Q: What chemical problem does this site on an alphaproteobacterial RelE/ParE family toxin pose for a nanobody?

A: It combines acidic helix residues, basic loop residues and exposed nonpolar groups. A binder has to cover the greasy parts while compensating any charge it takes away from water. All structures and binding effects here are computed predictions, not experimental measurements.

Q: The target sequence is: MKPYRVRYRPQAEADLDAIHDWLANVASTSRADAYVDQIIAHCDSFADLPHRGTMRDDLAPGLRTTPWRKRLTIGFRVFEEVREVAVVFIAWRGRNIDDIAELD

The starting nanobody is: QVQLQESGGGLVQPGGSLRLSCAASGSISSFDILGWYRQAPGKQRELVAAINSDGSTEYADSVKGRFTISRDNAKNTVYLQMNSLKPEDTAVYYCTAYLYEKKTLYWGQGTQVTVSS

In silico complex, binder last:
Amino acid sequence: MKPYRVRYRPQAEADLDAIHDWLANVASTSRADAYVDQIIAHCDSFADLPHRGTMRDDLAPGLRTTPWRKRLTIGFRVFEEVREVAVVFIAWRGRNIDDIAELD
Amino acid sequence: QVQLQESGGGLVQPGGSLRLSCAASGSISSFDILGWYRQAPGKQRELVAAINSDGSTEYADSVKGRFTISRDNAKNTVYLQMNSLKPEDTAVYYCTAYLYEKKTLYWGQGTQVTVSS
Repeated sequence: MKPYRVRYRPQAEADLDAIHDWLANVASTSRADAYVDQIIAHCDSFADLPHRGTMRDDLAPGLRTTPWRKRLTIGFRVFEEVREVAVVFIAWRGRNIDDIAELD
Repeated sequence: QVQLQESGGGLVQPGGSLRLSCAASGSISSFDILGWYRQAPGKQRELVAAINSDGSTEYADSVKGRFTISRDNAKNTVYLQMNSLKPEDTAVYYCTAYLYEKKTLYWGQGTQVTVSS
């Protein structure tokens, strides 16, 4: 089974930056780096485990969401013909994600 | 090195139940993602269930409400309780383990589950 390519959309990149900035401010840059690295490691696993999560077509066509560490929701789409996983957003649990879906 | 060994497969009638177990061994004491895949004859492998290190679970739509994944971190063992089995559940079931550090998905040898009258 060939792995999928994992790509991060601009919103997901901005979300990672925001998570890093927040954690660096309330804890340390070192802990922010480690936490973001763990998020990226999990998203990178979609290369081998792409069909994760719950389908959320109610929010956006083709959207899947999966929880991470009971704190985050990761939104992603799987494009079968090009074998790609696009990470769309990374949101704190309870964050309104309707406006993220409108920007996709 | 990571070694995964499945057990609990077999022949069962429609509506029946089976419990699969997967024991892990080797120098690695924990895994970041544990799961079960299955492959029916002539089909691609598909994810059945996954359990993350935080205990959160994910299921294929076709098994939601019927199958339950669980793990015992102290024993590096993952379980799949399969209830209300249907003929379409017939497949070889593979235990899987993923390590973030290695960026590698490890596979067991598989156990046959057959659901037929």

Numbering is sequential along each chain, not by an antibody scheme. The binder's K102, in CDR3, has no lasting target contact. True or false: K102R strengthens binding.

A: False; predicted binding is essentially unchanged. Arginine finds no steady partner either, and the starting design remains the running best.

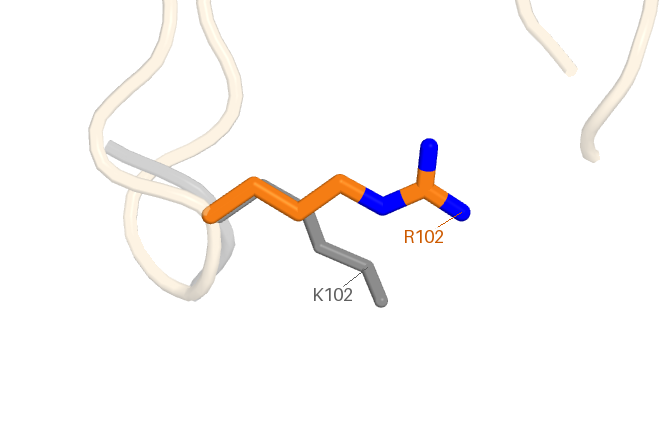
K102R, with the old side chain gray and the new one orange; target residues, blue in other close-ups, are too distant to appear. Throughout, dashed lines are the polar contacts of just the one model drawn; the text counts only contacts that most of the models share.

Q: The binder's Y98, in CDR3, rests against target S45, D48 and L49. How would Y98K change engagement?

A: It is predicted to weaken engagement greatly, and no reliable binding arrangement emerges. A flexible, charged lysine probably cannot replace the ring's broad packing surface.

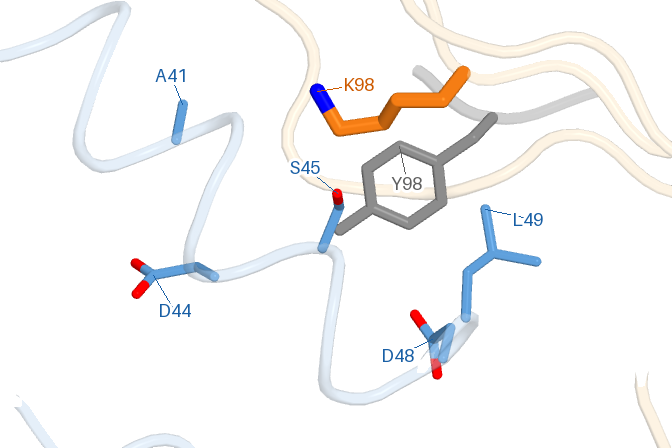
Y98K beside target S45, D48 and L49.

Q: The binder's N52, in CDR2, hydrogen-bonds to target R52, while its K103, in CDR3, grazes target D44 and D48. True or false: N52D+K103R would outperform the running best.

A: True, it is predicted to, and both replacements carry forward. D52 forms a salt bridge with target R69, while R103 bridges target D37 and D44 and lies against A41. The binder's Y100 also gains a hydrogen bond to target W68. Charge pairing plausibly helps, though neither replacement can be credited alone.

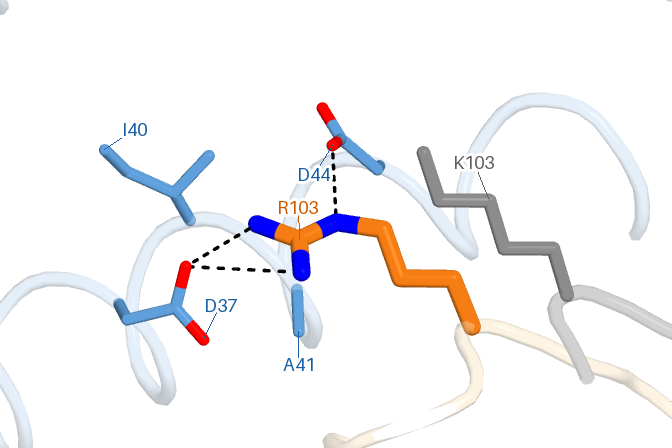
K103R beside target D37, A41 and D44.

Q: The binder's E58, in CDR2, pairs with target R52 and hydrogen-bonds to T66 and the G53 backbone. Does E58Y+R103Y, which also replaces the new bridging arginine, improve recognition?

A: No, predicted recognition worsens sharply, with no dependable placement. Losing salt bridges at two sites is a likely cause.

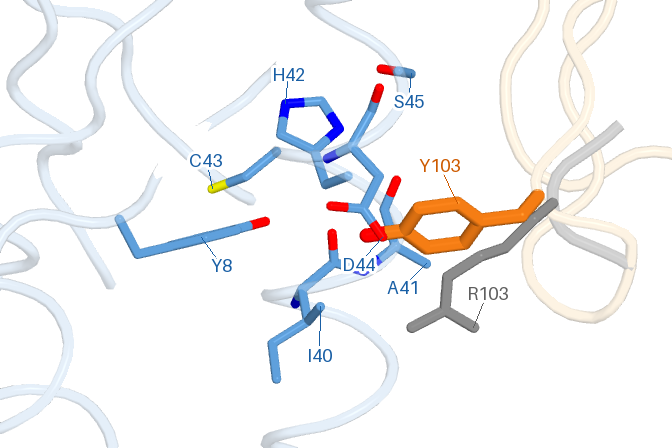
R103Y laid onto the earlier pose, near target A41 and D44.

Q: In the running best, Y98 touches target A41 and S45 and hydrogen-bonds to the A41 backbone. If Y98R were made, would binding suffer?

A: Yes, predicted binding suffers badly, and the arrangement is uncertain. Both lysine and arginine fare poorly despite nearby target acids, suggesting that ring packing matters more here than positive charge.

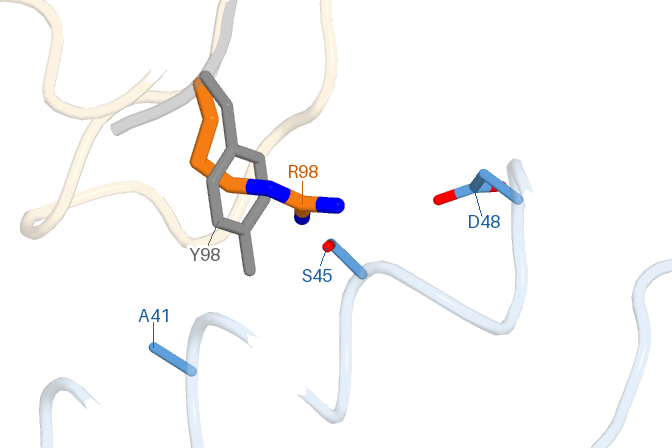
Y98R laid onto the earlier pose, near target A41, S45 and D48.

Q: The binder's D32, in CDR1, brushes target R69, and its D54, in CDR2, lies against that arginine. True or false: D32G+D54V strengthens binding.

A: False; predicted binding gets much weaker, with no convincing complex. Removing two acids near a basic loop may cost electrostatic attraction, and glycine may loosen CDR1.

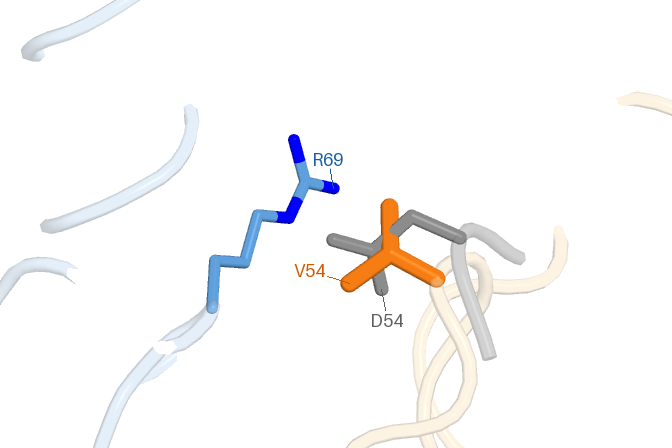
D54V beside target R69.

Q: The binder's Y100, in CDR3, covers target Q38, A41 and H42 and hydrogen-bonds to W68, while its D54 meets target R69. How would D54E+Y100H change engagement?

A: It greatly weakens modelled engagement, leaving no trustworthy contacts. Histidine is smaller and may not reach tyrosine's partners, though the longer acid could also fit poorly.

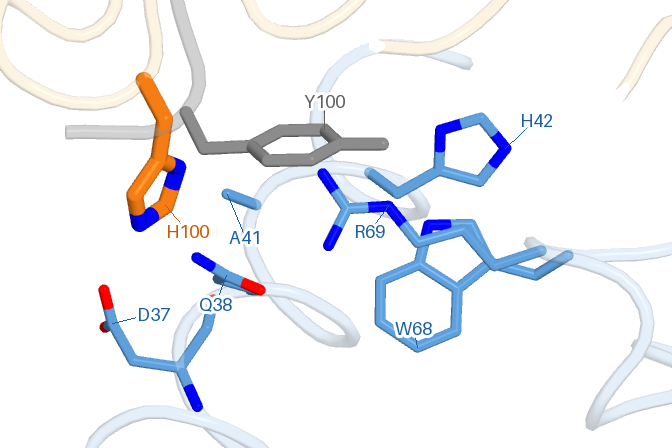
Y100H laid onto the earlier pose, near target Q38, H42 and W68.

Q: The binder's S56, in CDR2, sits against target K70, and its Y100 links the target helix with W68. True or false: S56Y+Y100F would outperform the running best.

A: False, it is expected to underperform by a wide margin, with no settled placement. Phenylalanine lacks tyrosine's hydrogen-bonding hydroxyl, which may matter, but this design cannot separate that loss from the added bulk at 56.

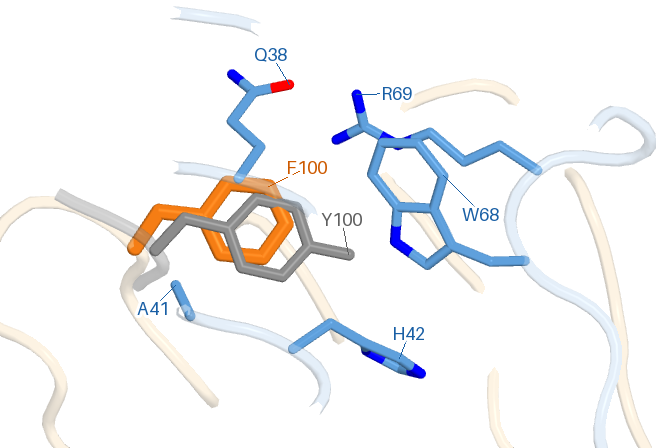
Y100F laid onto the earlier pose, near target H42 and W68.

Q: The binder's E58 still holds target R52, G53 and T66. Does E58H alone improve recognition?

A: No, predicted recognition worsens. Histidine touches target R52 and keeps the G53 backbone bond, but lacks the salt bridge and the T66 bond. A few contacts gained elsewhere apparently cannot make up for the carboxylate.

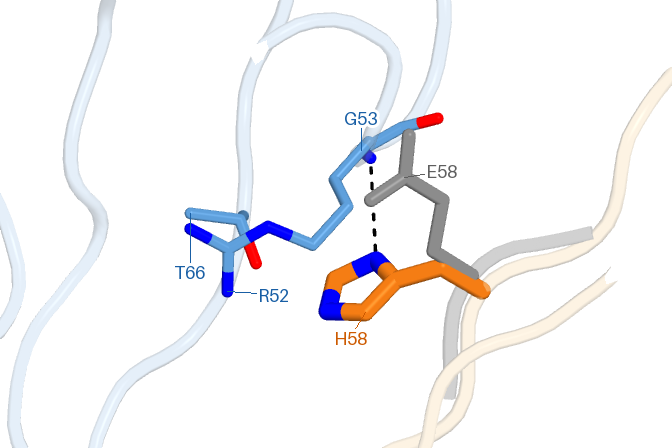
E58H near target R52, G53 and T66, with the old binder laid onto the new pose.

Q: The binder's G55, in CDR2, has no stable contact, and its neighbor S56 leans on target K70. If G55N+S56G were made, would binding suffer?

A: No, predicted binding actually improves, making this the running best. Both new residues only skim target K70, so their own contacts do not explain the gain. The binder's I33 now meets target H42, and its D52 hydrogen-bonds to the target's R69 backbone. Moving the glycine may let the loop settle differently.

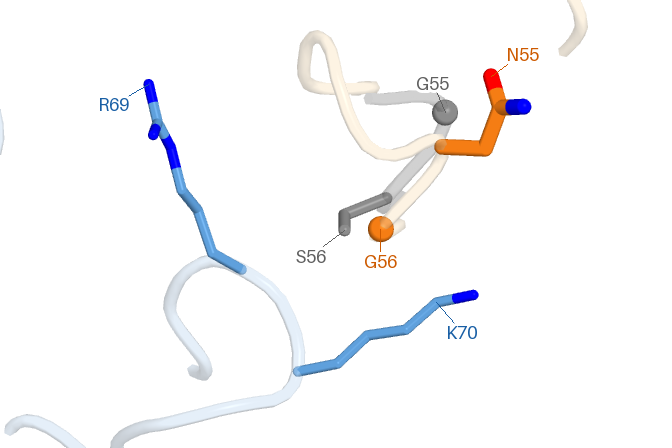
G55N+S56G beside target R69 and K70.

Q: So the binder's D52 holds target R69, and its R103 bridges target D37 and D44. True or false: D52T+R103K strengthens binding.

A: False; computed binding is far weaker, with no reliable arrangement. Threonine removes a negative charge, while lysine stays positive but loses arginine's flat array of hydrogen-bond donors. Either could be responsible.

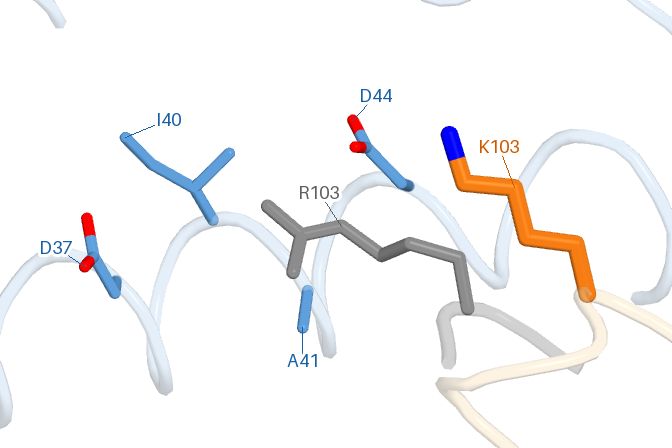
R103K beside target D37, A41 and D44.

Q: The binder's Y100 now hydrogen-bonds to both target H42 and W68, with its D52 still on target R69. How would D52F+Y100F change engagement?

A: It is predicted to weaken engagement severely. The nanobody sits differently, with F52 against target R71 and W92, and F100 against target D15, A18, I19, W92 and R95. The lost polar groups probably help specify the original placement.

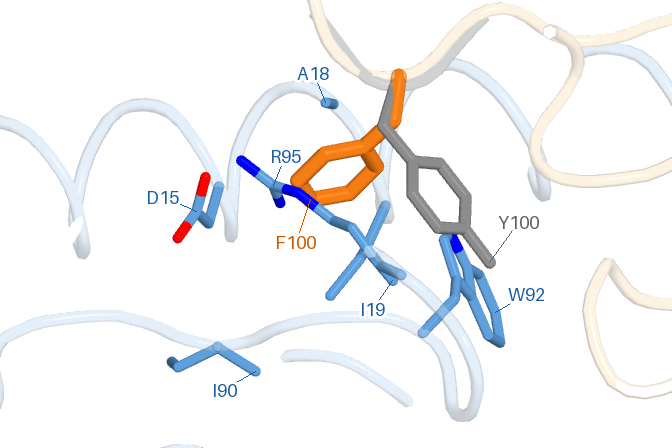
Y100F near target A18, I19 and W92, with the old binder laid onto the new pose.

Q: The binder's Y100 and R103 both lie against target A41, alongside their polar contacts. True or false: Y100D+R103K would outperform the running best.

A: False, it is predicted to fall far short, without a credible complex. Aspartate removes the ring and puts negative charge near an acidic helix, a plausible penalty, although the lysine may contribute.

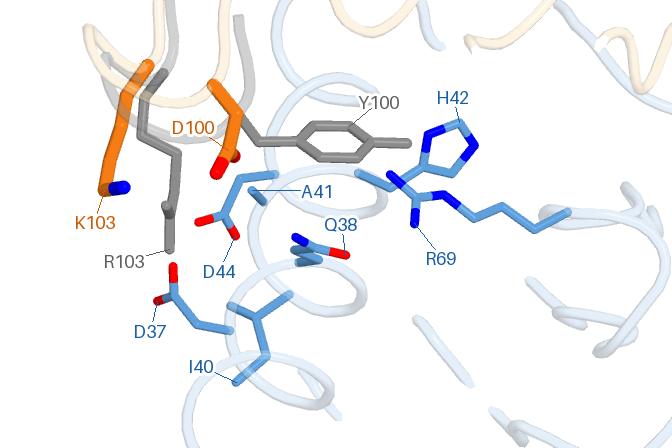
Y100D+R103K laid onto the earlier pose, near target D37, A41, H42 and D44.

Q: Does D52K, replacing only the binder's aspartate on target R69, improve recognition?

A: No, predicted recognition becomes much worse, and the placement is unresolved. Reversing the charge probably creates repulsion near target R52 and R69.

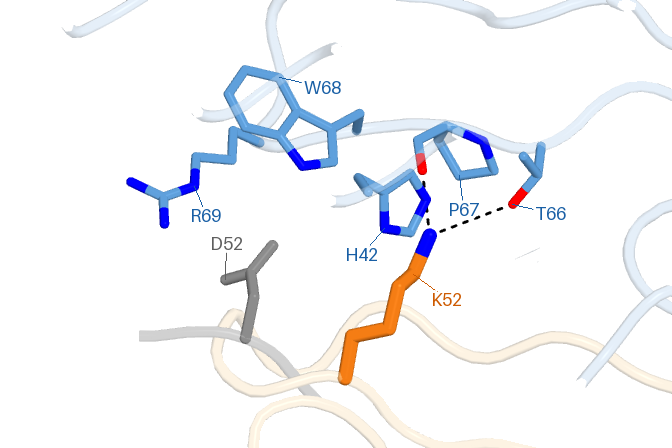
D52K beside target P67, W68 and R69.

Q: The binder's L105, in CDR3, rests on target D48 and L49, and its R103 pairs with target D37 and D44. If R103K+L105E were made, would binding suffer?

A: Yes, it is expected to suffer heavily, with no dependable arrangement. Glutamate would trade nonpolar packing for a like charge beside target D48. R103K again has a companion, so its own effect is unknown.

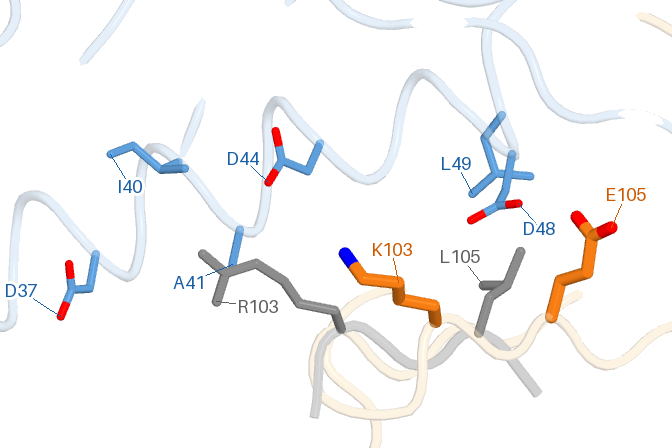
R103K+L105E beside target D44, D48 and L49.

Q: The binder's G56 makes only glancing contact with target K70. True or false: G56Y strengthens binding.

A: True, predicted binding improves greatly, and this becomes the running best. Tyrosine lies against target P67 and the nanobody shifts. Its D52 gains a salt bridge to target R52, its I33 meets target L49, and its framework Y37 hydrogen-bonds to the target's D48 backbone. Framework contacts with target H51 are lost.

Aromatic rings pack well on proline, which may favor the shift. Tyrosine at 56 also appears in the poorly faring S56Y+Y100F design. That casts suspicion on Y100F, although the earlier design lacks N55 too.

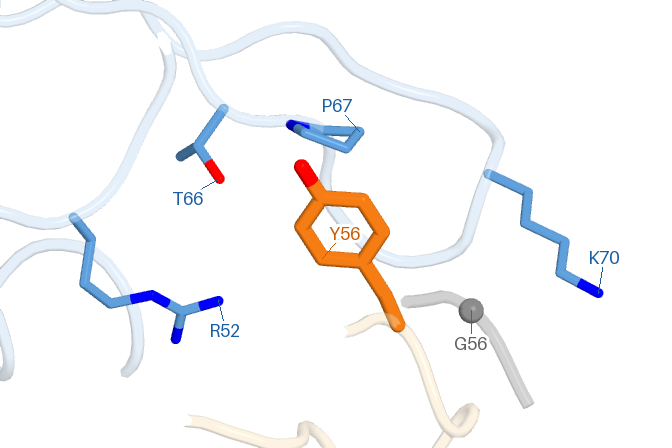
G56Y beside target R52, P67 and K70.

Q: Which design is best overall?

A: The one carrying N52D+G55N+S56Y+K103R relative to the start. It is predicted to bind far better, with a confidently modelled interface. Its sequence is: QVQLQESGGGLVQPGGSLRLSCAASGSISSFDILGWYRQAPGKQRELVAAIDSDNYTEYADSVKGRFTISRDNAKNTVYLQMNSLKPEDTAVYYCTAYLYEKRTLYWGQGTQVTVSS

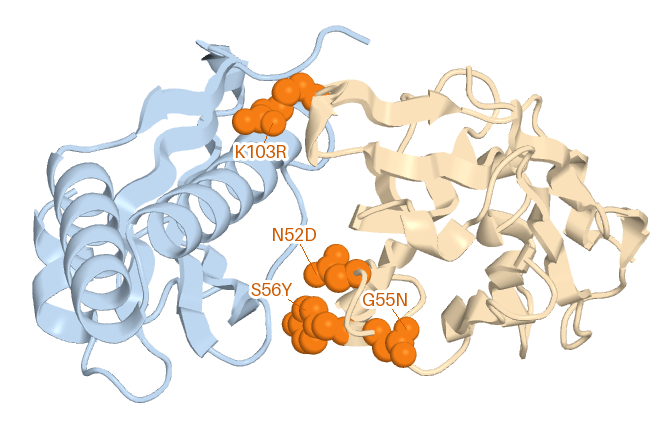
The whole final complex, with the target pale blue, the binder pale orange and side chains that differ from the start as orange spheres.

Q: What does this target want from a binder?

A: The predictions favor matched charges together with tyrosine packing. In CDR2, they favor acids at 52 and 58 facing target R52, with E58 also bonding to target G53 and T66, and tyrosine at 56 against target P67. In CDR3, they favor arginine at 103 facing target D44, tyrosine at 98 on target S45 and D48, and tyrosine at 100 bonding to target H42 and W68. The binder's I33, Y37 and L47 provide nonpolar cover for target L49, while its L105 rests on target D48.

They disfavor positive charge at binder positions 52 and 98, and histidine in place of the acid at 58. They also caution against replacing Y100 or R103, removing the acids at 32 and 54, or making 105 acidic, though that evidence comes only from combined replacements.